A glutamate on a helix of the target, the kinase binding protein CGI-121 from Euryarchaeota, meets both backbone and side chains of a 64-residue minibinder. Around it, acidic residues are interspersed with nonpolar ones.

Target sequence: MLTQEHGYTDEYDIIPVRVTIKDRAEFLDMIRKTGEKYGVTIVCLNRNMIAGFEHVKTALVHAIRAWREDRMIARSLEMEVLLYAAGTRQTGQIAPFGPENGINDCYLCIIPPKPEAVTSLLEGMEEVRDDDRSLMSEEKKSRLIQFFEVTSEELEVTGPDRLTDLICERCALLAVNR

Starting binder: MTKKELKDIVLDAIKLKKSGKYKTYEEAAKALEKKHPQLKNDKDYQEVKKEKKPISQYVKKLYR

Co-folded model of the target and the binder:
Amino acid sequence: MLTQEHGYTDEYDIIPVRVTIKDRAEFLDMIRKTGEKYGVTIVCLNRNMIAGFEHVKTALVHAIRAWREDRMIARSLEMEVLLYAAGTRQTGQIAPFGPENGINDCYLCIIPPKPEAVTSLLEGMEEVRDDDRSLMSEEKKSRLIQFFEVTSEELEVTGPDRLTDLICERCALLAVNR
Amino acid sequence: MTKKELKDIVLDAIKLKKSGKYKTYEEAAKALEKKHPQLKNDKDYQEVKKEKKPISQYVKKLYR
């Protein structure tokens, strides 16, 4: 029960990283090629637009399910994860959720988990400690509230510490709104 | 309806959608309505449902 059930539930790995990117296109090509080499899908989610681990987990759960059920919005699992993380069908709105030139704090997502891919990727990245998800800067809160259109009424009713849960609801809605 | 009841409804709606168990908005809404039957006749909730918006936005009634 204990060890066997642990192994059956792992469908992804999420690693907080910092990486300096000189050329976004070259970086994304390296990510794609590393994924091909190890037979996995790799997505880099910009932490500027990610509320925390639950936000990433929600996006991954729904994207992976859509992929398995052959009902993805996007043509690739990489893009599907970005759409669910942004809670939108509009690919024009996802750019802020991906890597950019300069110093990036990202959640590195590996689907399914593959330690060899992680080892390879971390040669060019610094694994960092995830910030306390309950301590989000006011600037980041405002940015997320605006993007996800969270209302003050929602926060008042649920409590101020539930912003991530409200964002997760929006992301999950993408799965059920076709 | 009380503020606590609204919070419970919102958190239940979030939990249902995060689970990934339901394939359509309508299926998730039916599960929520089974647990909270008062929603079936609530005009603010029905507006949110009709627009397929986050159920958490149902709370607008409390603040209008």

This glutamate, Glu169, hydrogen-bonds to Ile55 and Ser56 at the start of binder helix 5 and pairs with Lys17 of binder helix 1. All structures and effects on binding described here are computed, with nothing measured in the laboratory. Each mutant is built on the best design so far and compared with it.

The first mutant, Y63K, replaces a helix 5 tyrosine lying against target Glu153 and Val157. Affinity is expected to stay about the same, and the change is not kept. The lysine leaves Val157 but forms a salt bridge with target Glu156, perhaps an even trade.

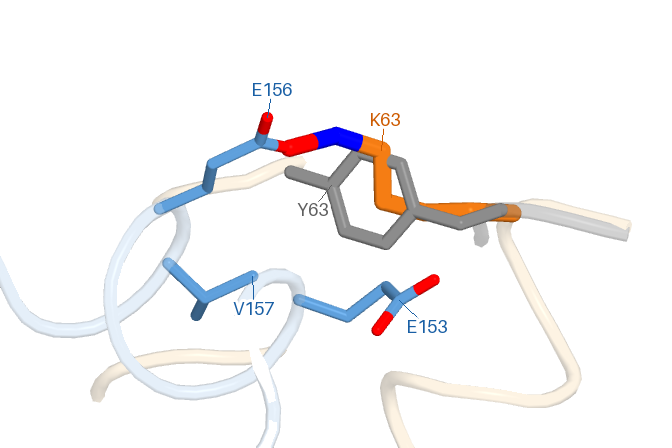
Y63K, with the old side chain in gray, the new one in orange and target Glu153, Glu156 and Val157 in blue. In every panel, a dashed line is a polar contact in that particular model; the description keeps to bonds found in a majority of the models.

K17V/K18M alters helix 1, where Lys17 pairs with target Glu169 and touches Leu173, while Lys18 pairs with target Glu54 and Asp165 and touches Cys168. This mutant is expected to enhance affinity greatly and becomes the best design so far. Val17 rests against target Glu169, Ala172 and Leu173, and Met18 against target Thr58 and Cys168. Nonpolar contact seems to suit this patch better than salt bridges, although neither change can be credited alone.

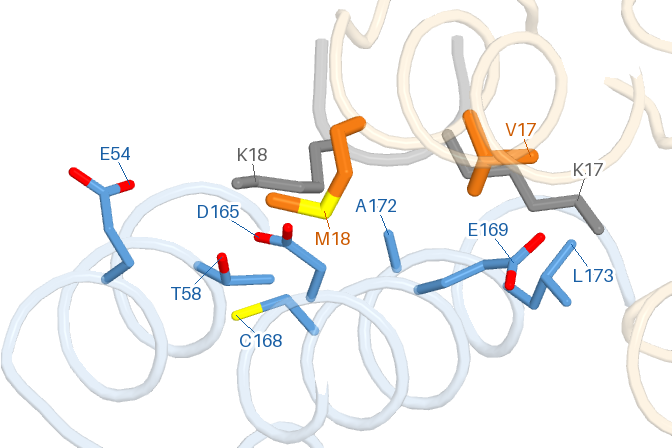
K17V/K18M among target Glu54, Thr58, Asp165, Cys168, Glu169, Ala172 and Leu173.

T24S removes a methyl group from a loop threonine that only grazes target Val176. No appreciable shift in affinity is expected, so Thr24 stays. Serine makes equally marginal contact, suggesting that the methyl contributes little.

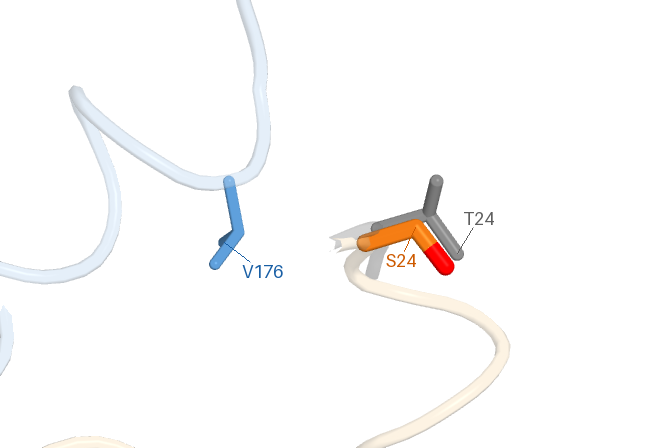
T24S beside target Val176.

In helix 1, K3Q neutralizes a lysine that now just brushes target Glu156. The change is expected to reduce affinity sharply and is dropped. Glutamine skims target Glu156 and Val157, while binder Leu11, Pro54 and Gln57 lose contacts. A positive charge may help near this acidic stretch, but the faint local contacts do not explain so large an effect.

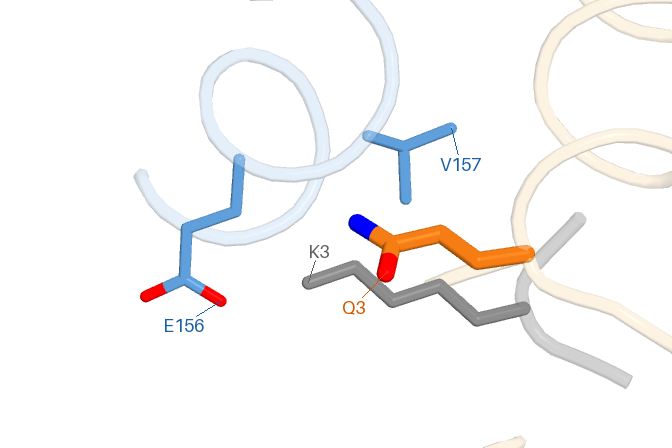
K3Q near target Glu156 and Val157.

Q57L replaces a helix 5 glutamine that leans on target Arg170. Expected to enhance affinity, it is carried forward. Leucine lies against target Glu154, and binder Lys3 and Lys7 gain hydrogen bonds to the backbone of target Glu156 and Thr158, respectively. The benefit may come partly from better seating of helix 1.

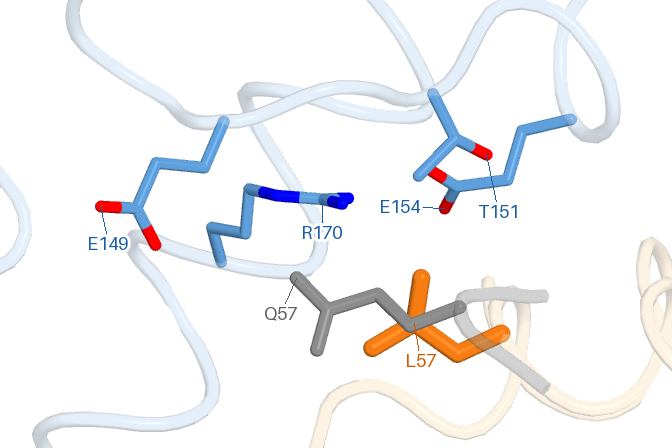
Q57L with target Glu149, Thr151, Glu154 and Arg170.

Y63F removes the hydroxyl from binder Tyr63, which now touches target Glu153, Glu156 and Val157 and hydrogen-bonds to Glu156. Expected affinity is essentially unchanged, and tyrosine is retained. Phenylalanine touches the same residues, so the hydrogen bond appears dispensable.

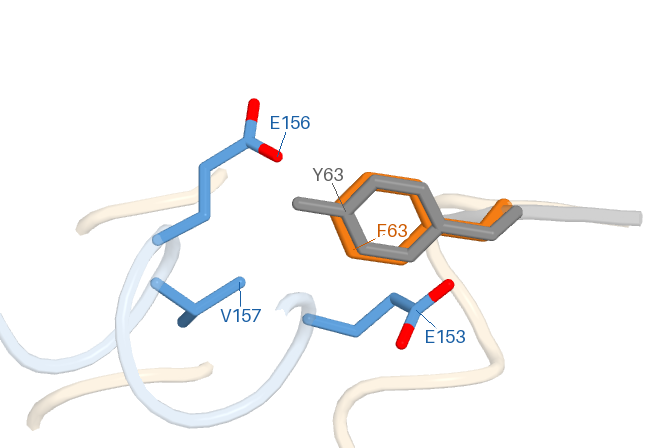
Y63F beside target Glu153, Glu156 and Val157.

K60L changes a helix 5 lysine with no persistent target contact. It is expected to reduce affinity and is set aside. Leucine reaches target Glu153, but binder Lys3 loses its hydrogen bond to the target backbone. Removing positive charge near an acidic surface may cost more than the new contact returns.

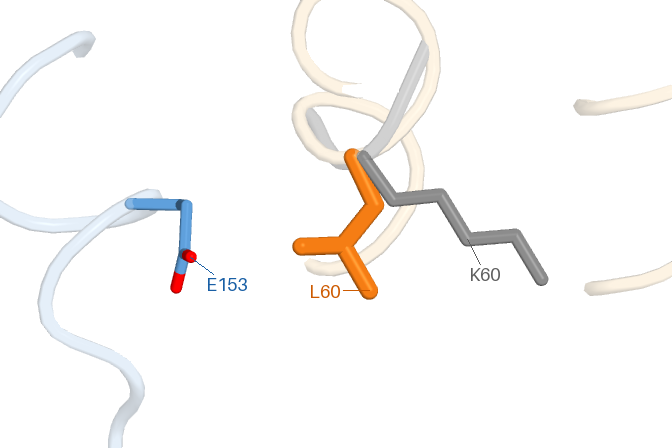
K60L next to target Glu153.

K7E/T24S combines the earlier loop change near target Val176 with a charge reversal in helix 1, where Lys7 touches target Val157 and Thr158 and bonds to the latter's backbone. Together they are expected to reduce affinity, and neither is kept. Glu7 still touches Thr158 but loses the hydrogen bond and the Val157 contact. Since T24S alone makes little difference in an earlier design, K7E is the likelier cause.

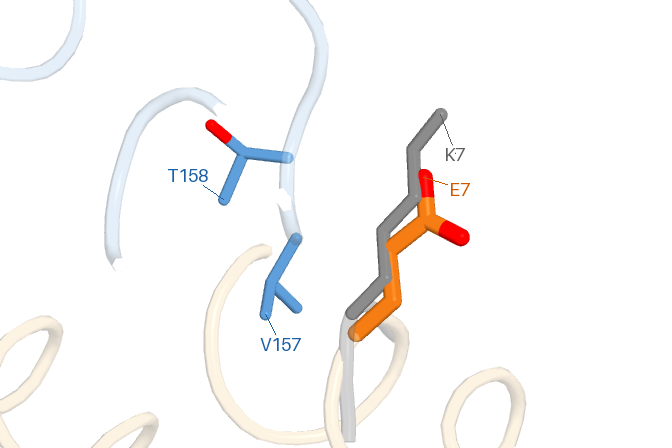
K7E with target Val157 and Thr158.

In K52L/S56Y, the loop lysine being replaced bonds through its backbone to target Asn177, and the helix 5 serine hydrogen-bonds to target Glu154 and Glu169. A large reduction in affinity is expected, and the mutant is discarded. The binder adopts a different pose in which neither new residue holds a lasting contact. Tyrosine may be too bulky for the serine's place, though the changes are not tested separately.

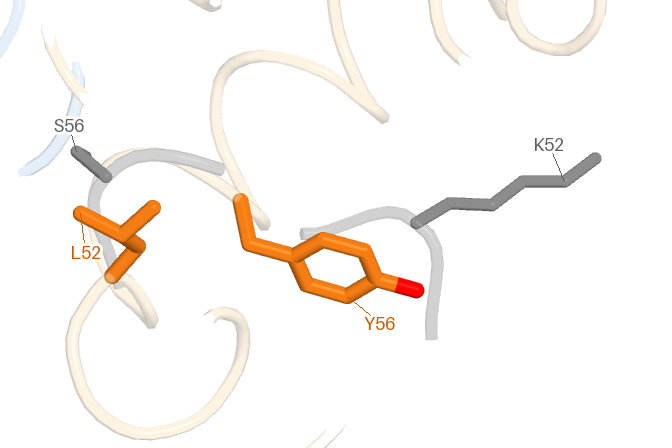
K52L/S56Y with the old binder laid onto the new pose and no target residue close enough to draw.

Y63R puts arginine in place of the binder ring that spans target Glu153, Glu156 and Val157. This is expected to reduce affinity, so Tyr63 remains. Arginine forms a salt bridge with Glu153 but gives up the other contacts, and binder Lys3 and Lys7 lose contacts with target Val157 and Thr158. Because lysine is tolerated here in the starting design, the disturbance of helix 1 is a likelier cause than charge alone.

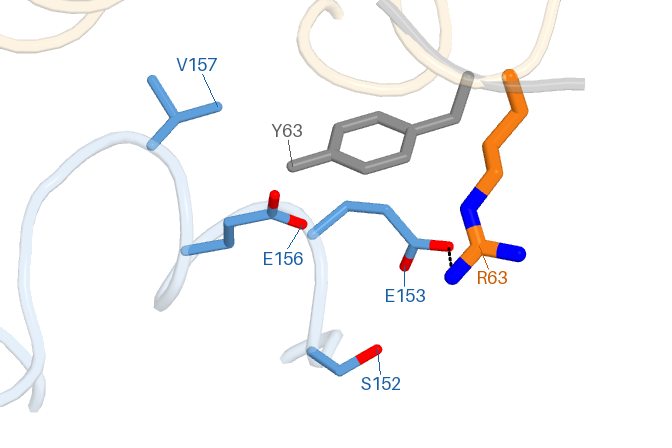
Y63R among target Ser152, Glu153, Glu156 and Val157.

Y25Q/S56T replaces a helix 2 tyrosine, which covers target Leu173 and Val176 and shares a backbone hydrogen bond with Val176, along with the serine that bridges target Glu154 and Glu169. The pair is expected to reduce affinity substantially and is rejected. Gln25 trades the tyrosine's contacts for a hydrogen bond to target Asn177, while Thr56 holds Glu169 but loses Glu154. Either loss could be responsible.

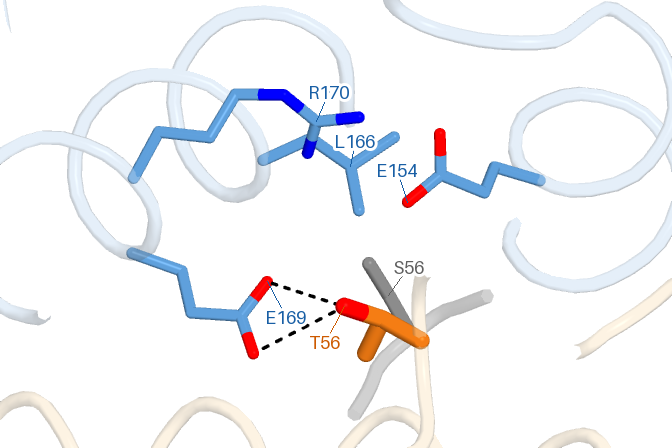
S56T with target Glu154, Leu166, Glu169 and Arg170.

S56H changes only the binder serine between target Glu154 and Glu169. Affinity is expected to fall steeply, and serine stays. Histidine bonds to both glutamates and reaches target Leu166, yet the backbone hydrogen bond to Glu169 disappears, as it does with threonine. Larger side chains probably hold the start of helix 5 away from that carboxylate.

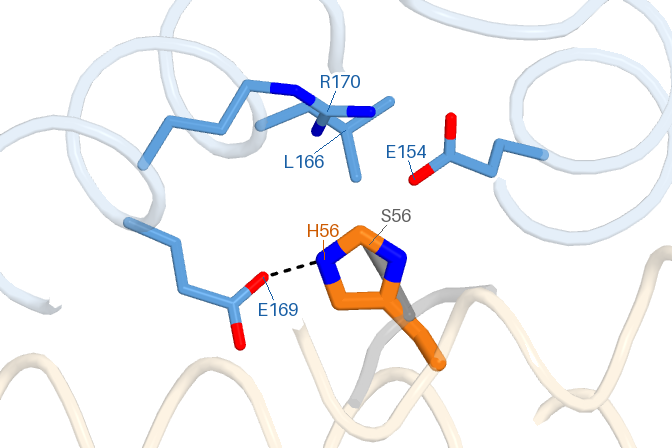
S56H amid target Glu154, Leu166, Glu169 and Arg170.

P54K replaces the loop proline just before helix 5, which rests on target Arg170 and Leu173. The change is expected to reduce affinity greatly and is not adopted. Lysine keeps those contacts but brings its positive charge close to Arg170. Both repulsion and a looser loop may contribute.

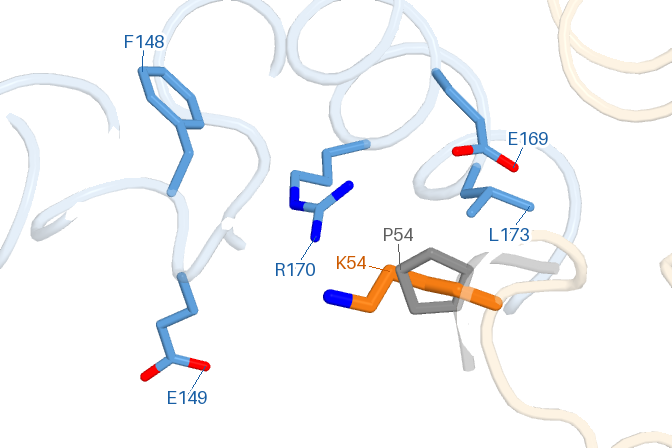
P54K near target Phe148, Glu149, Glu169, Arg170 and Leu173.

P54M substitutes an uncharged side chain for the same proline against target Arg170 and Leu173. It too is expected to reduce affinity greatly, leaving Pro54 in place. Methionine touches both residues and target Glu169, so lost local contact is no explanation. The two mutants together suggest that proline's backbone rigidity matters.

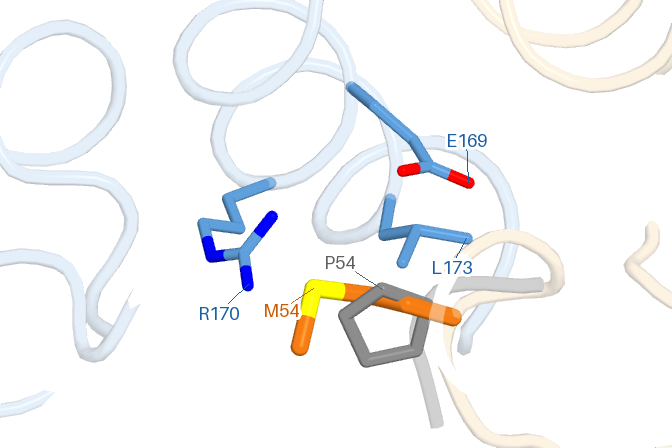
P54M beside target Glu169, Arg170 and Leu173.

L57F enlarges the helix 5 leucine that contacts target Glu154. A strong reduction in affinity is expected, and leucine is retained. Phenylalanine finds no stable partner, and binder Lys3, Lys7 and Pro54 lose contacts. The rigid ring probably cannot fit where leucine does.

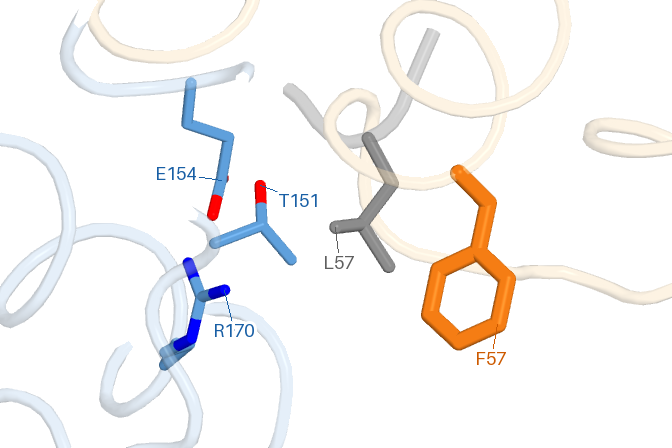
L57F with target Thr151, Glu154 and Arg170.

A28Y enlarges a helix 2 alanine that has no consistent contact with the target. The change is expected to enhance affinity and joins the best design so far. Tyrosine reaches target Leu173, and binder Val17 and Met18 regain contact with target Glu169 and Thr58, respectively. The ring plausibly covers nonpolar surface that alanine leaves exposed.

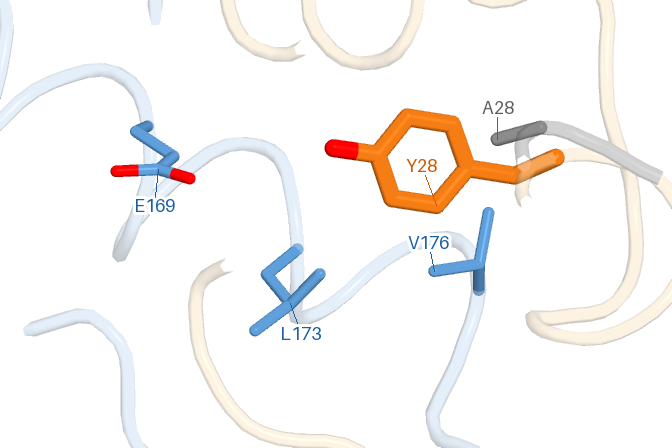
A28Y near target Glu169, Leu173 and Val176.

Y25F takes the hydroxyl from the helix 2 tyrosine lying over target Leu173 and Val176. Affinity is expected to hold roughly steady, and Tyr25 is kept. Phenylalanine preserves those contacts and the backbone hydrogen bond, although binder Tyr28 loses touch with Leu173. The ring seems to matter more than its hydroxyl.

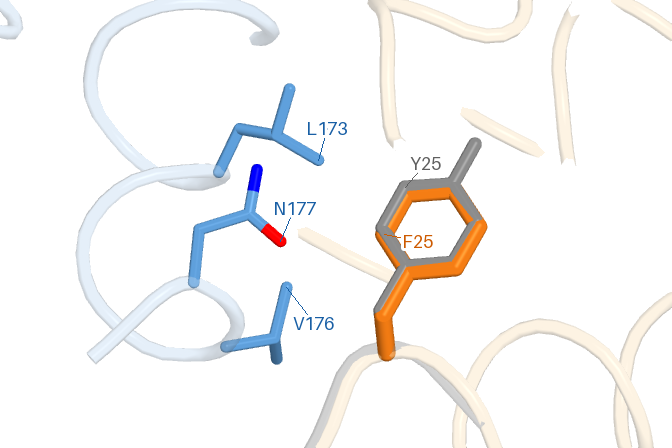
Y25F beside target Leu173, Val176 and Asn177.

The best design overall carries K17V/K18M/A28Y/Q57L, a combination expected to enhance affinity greatly over the start, and its interface is predicted with confidence.

Final binder: MTKKELKDIVLDAIKLVMSGKYKTYEEYAKALEKKHPQLKNDKDYQEVKKEKKPISLYVKKLYR

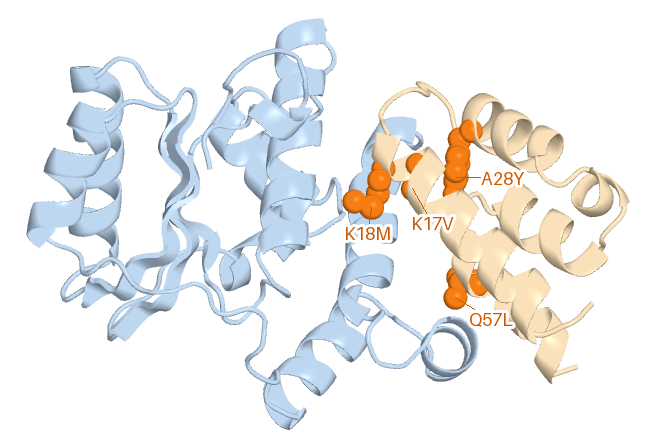
The whole final complex, with the target in pale blue, the binder in pale orange and the side chains changed by K17V/K18M/A28Y/Q57L as orange spheres.

Against this target, the predictions favor a compact polar anchor flanked by nonpolar contacts. The anchor comprises binder Pro54, the Ile55 backbone and a small Ser56 that bonds to target Glu154 and Glu169, with leucine preferred over glutamine or phenylalanine at binder position 57. The target patch formed by Thr58, Cys168, Ala172, Leu173 and Val176 is best matched by the binder's nonpolar Val17 and Met18 together with aromatic rings at positions 25 and 28. Near the target's acidic stretch from Glu153 to Thr158, the predictions favor binder lysines at 3, 60 and probably 7, and accept tyrosine or phenylalanine at 63. They disfavor removing those positive charges, replacing Pro54, enlarging Ser56, or giving up established packing merely to add a salt bridge.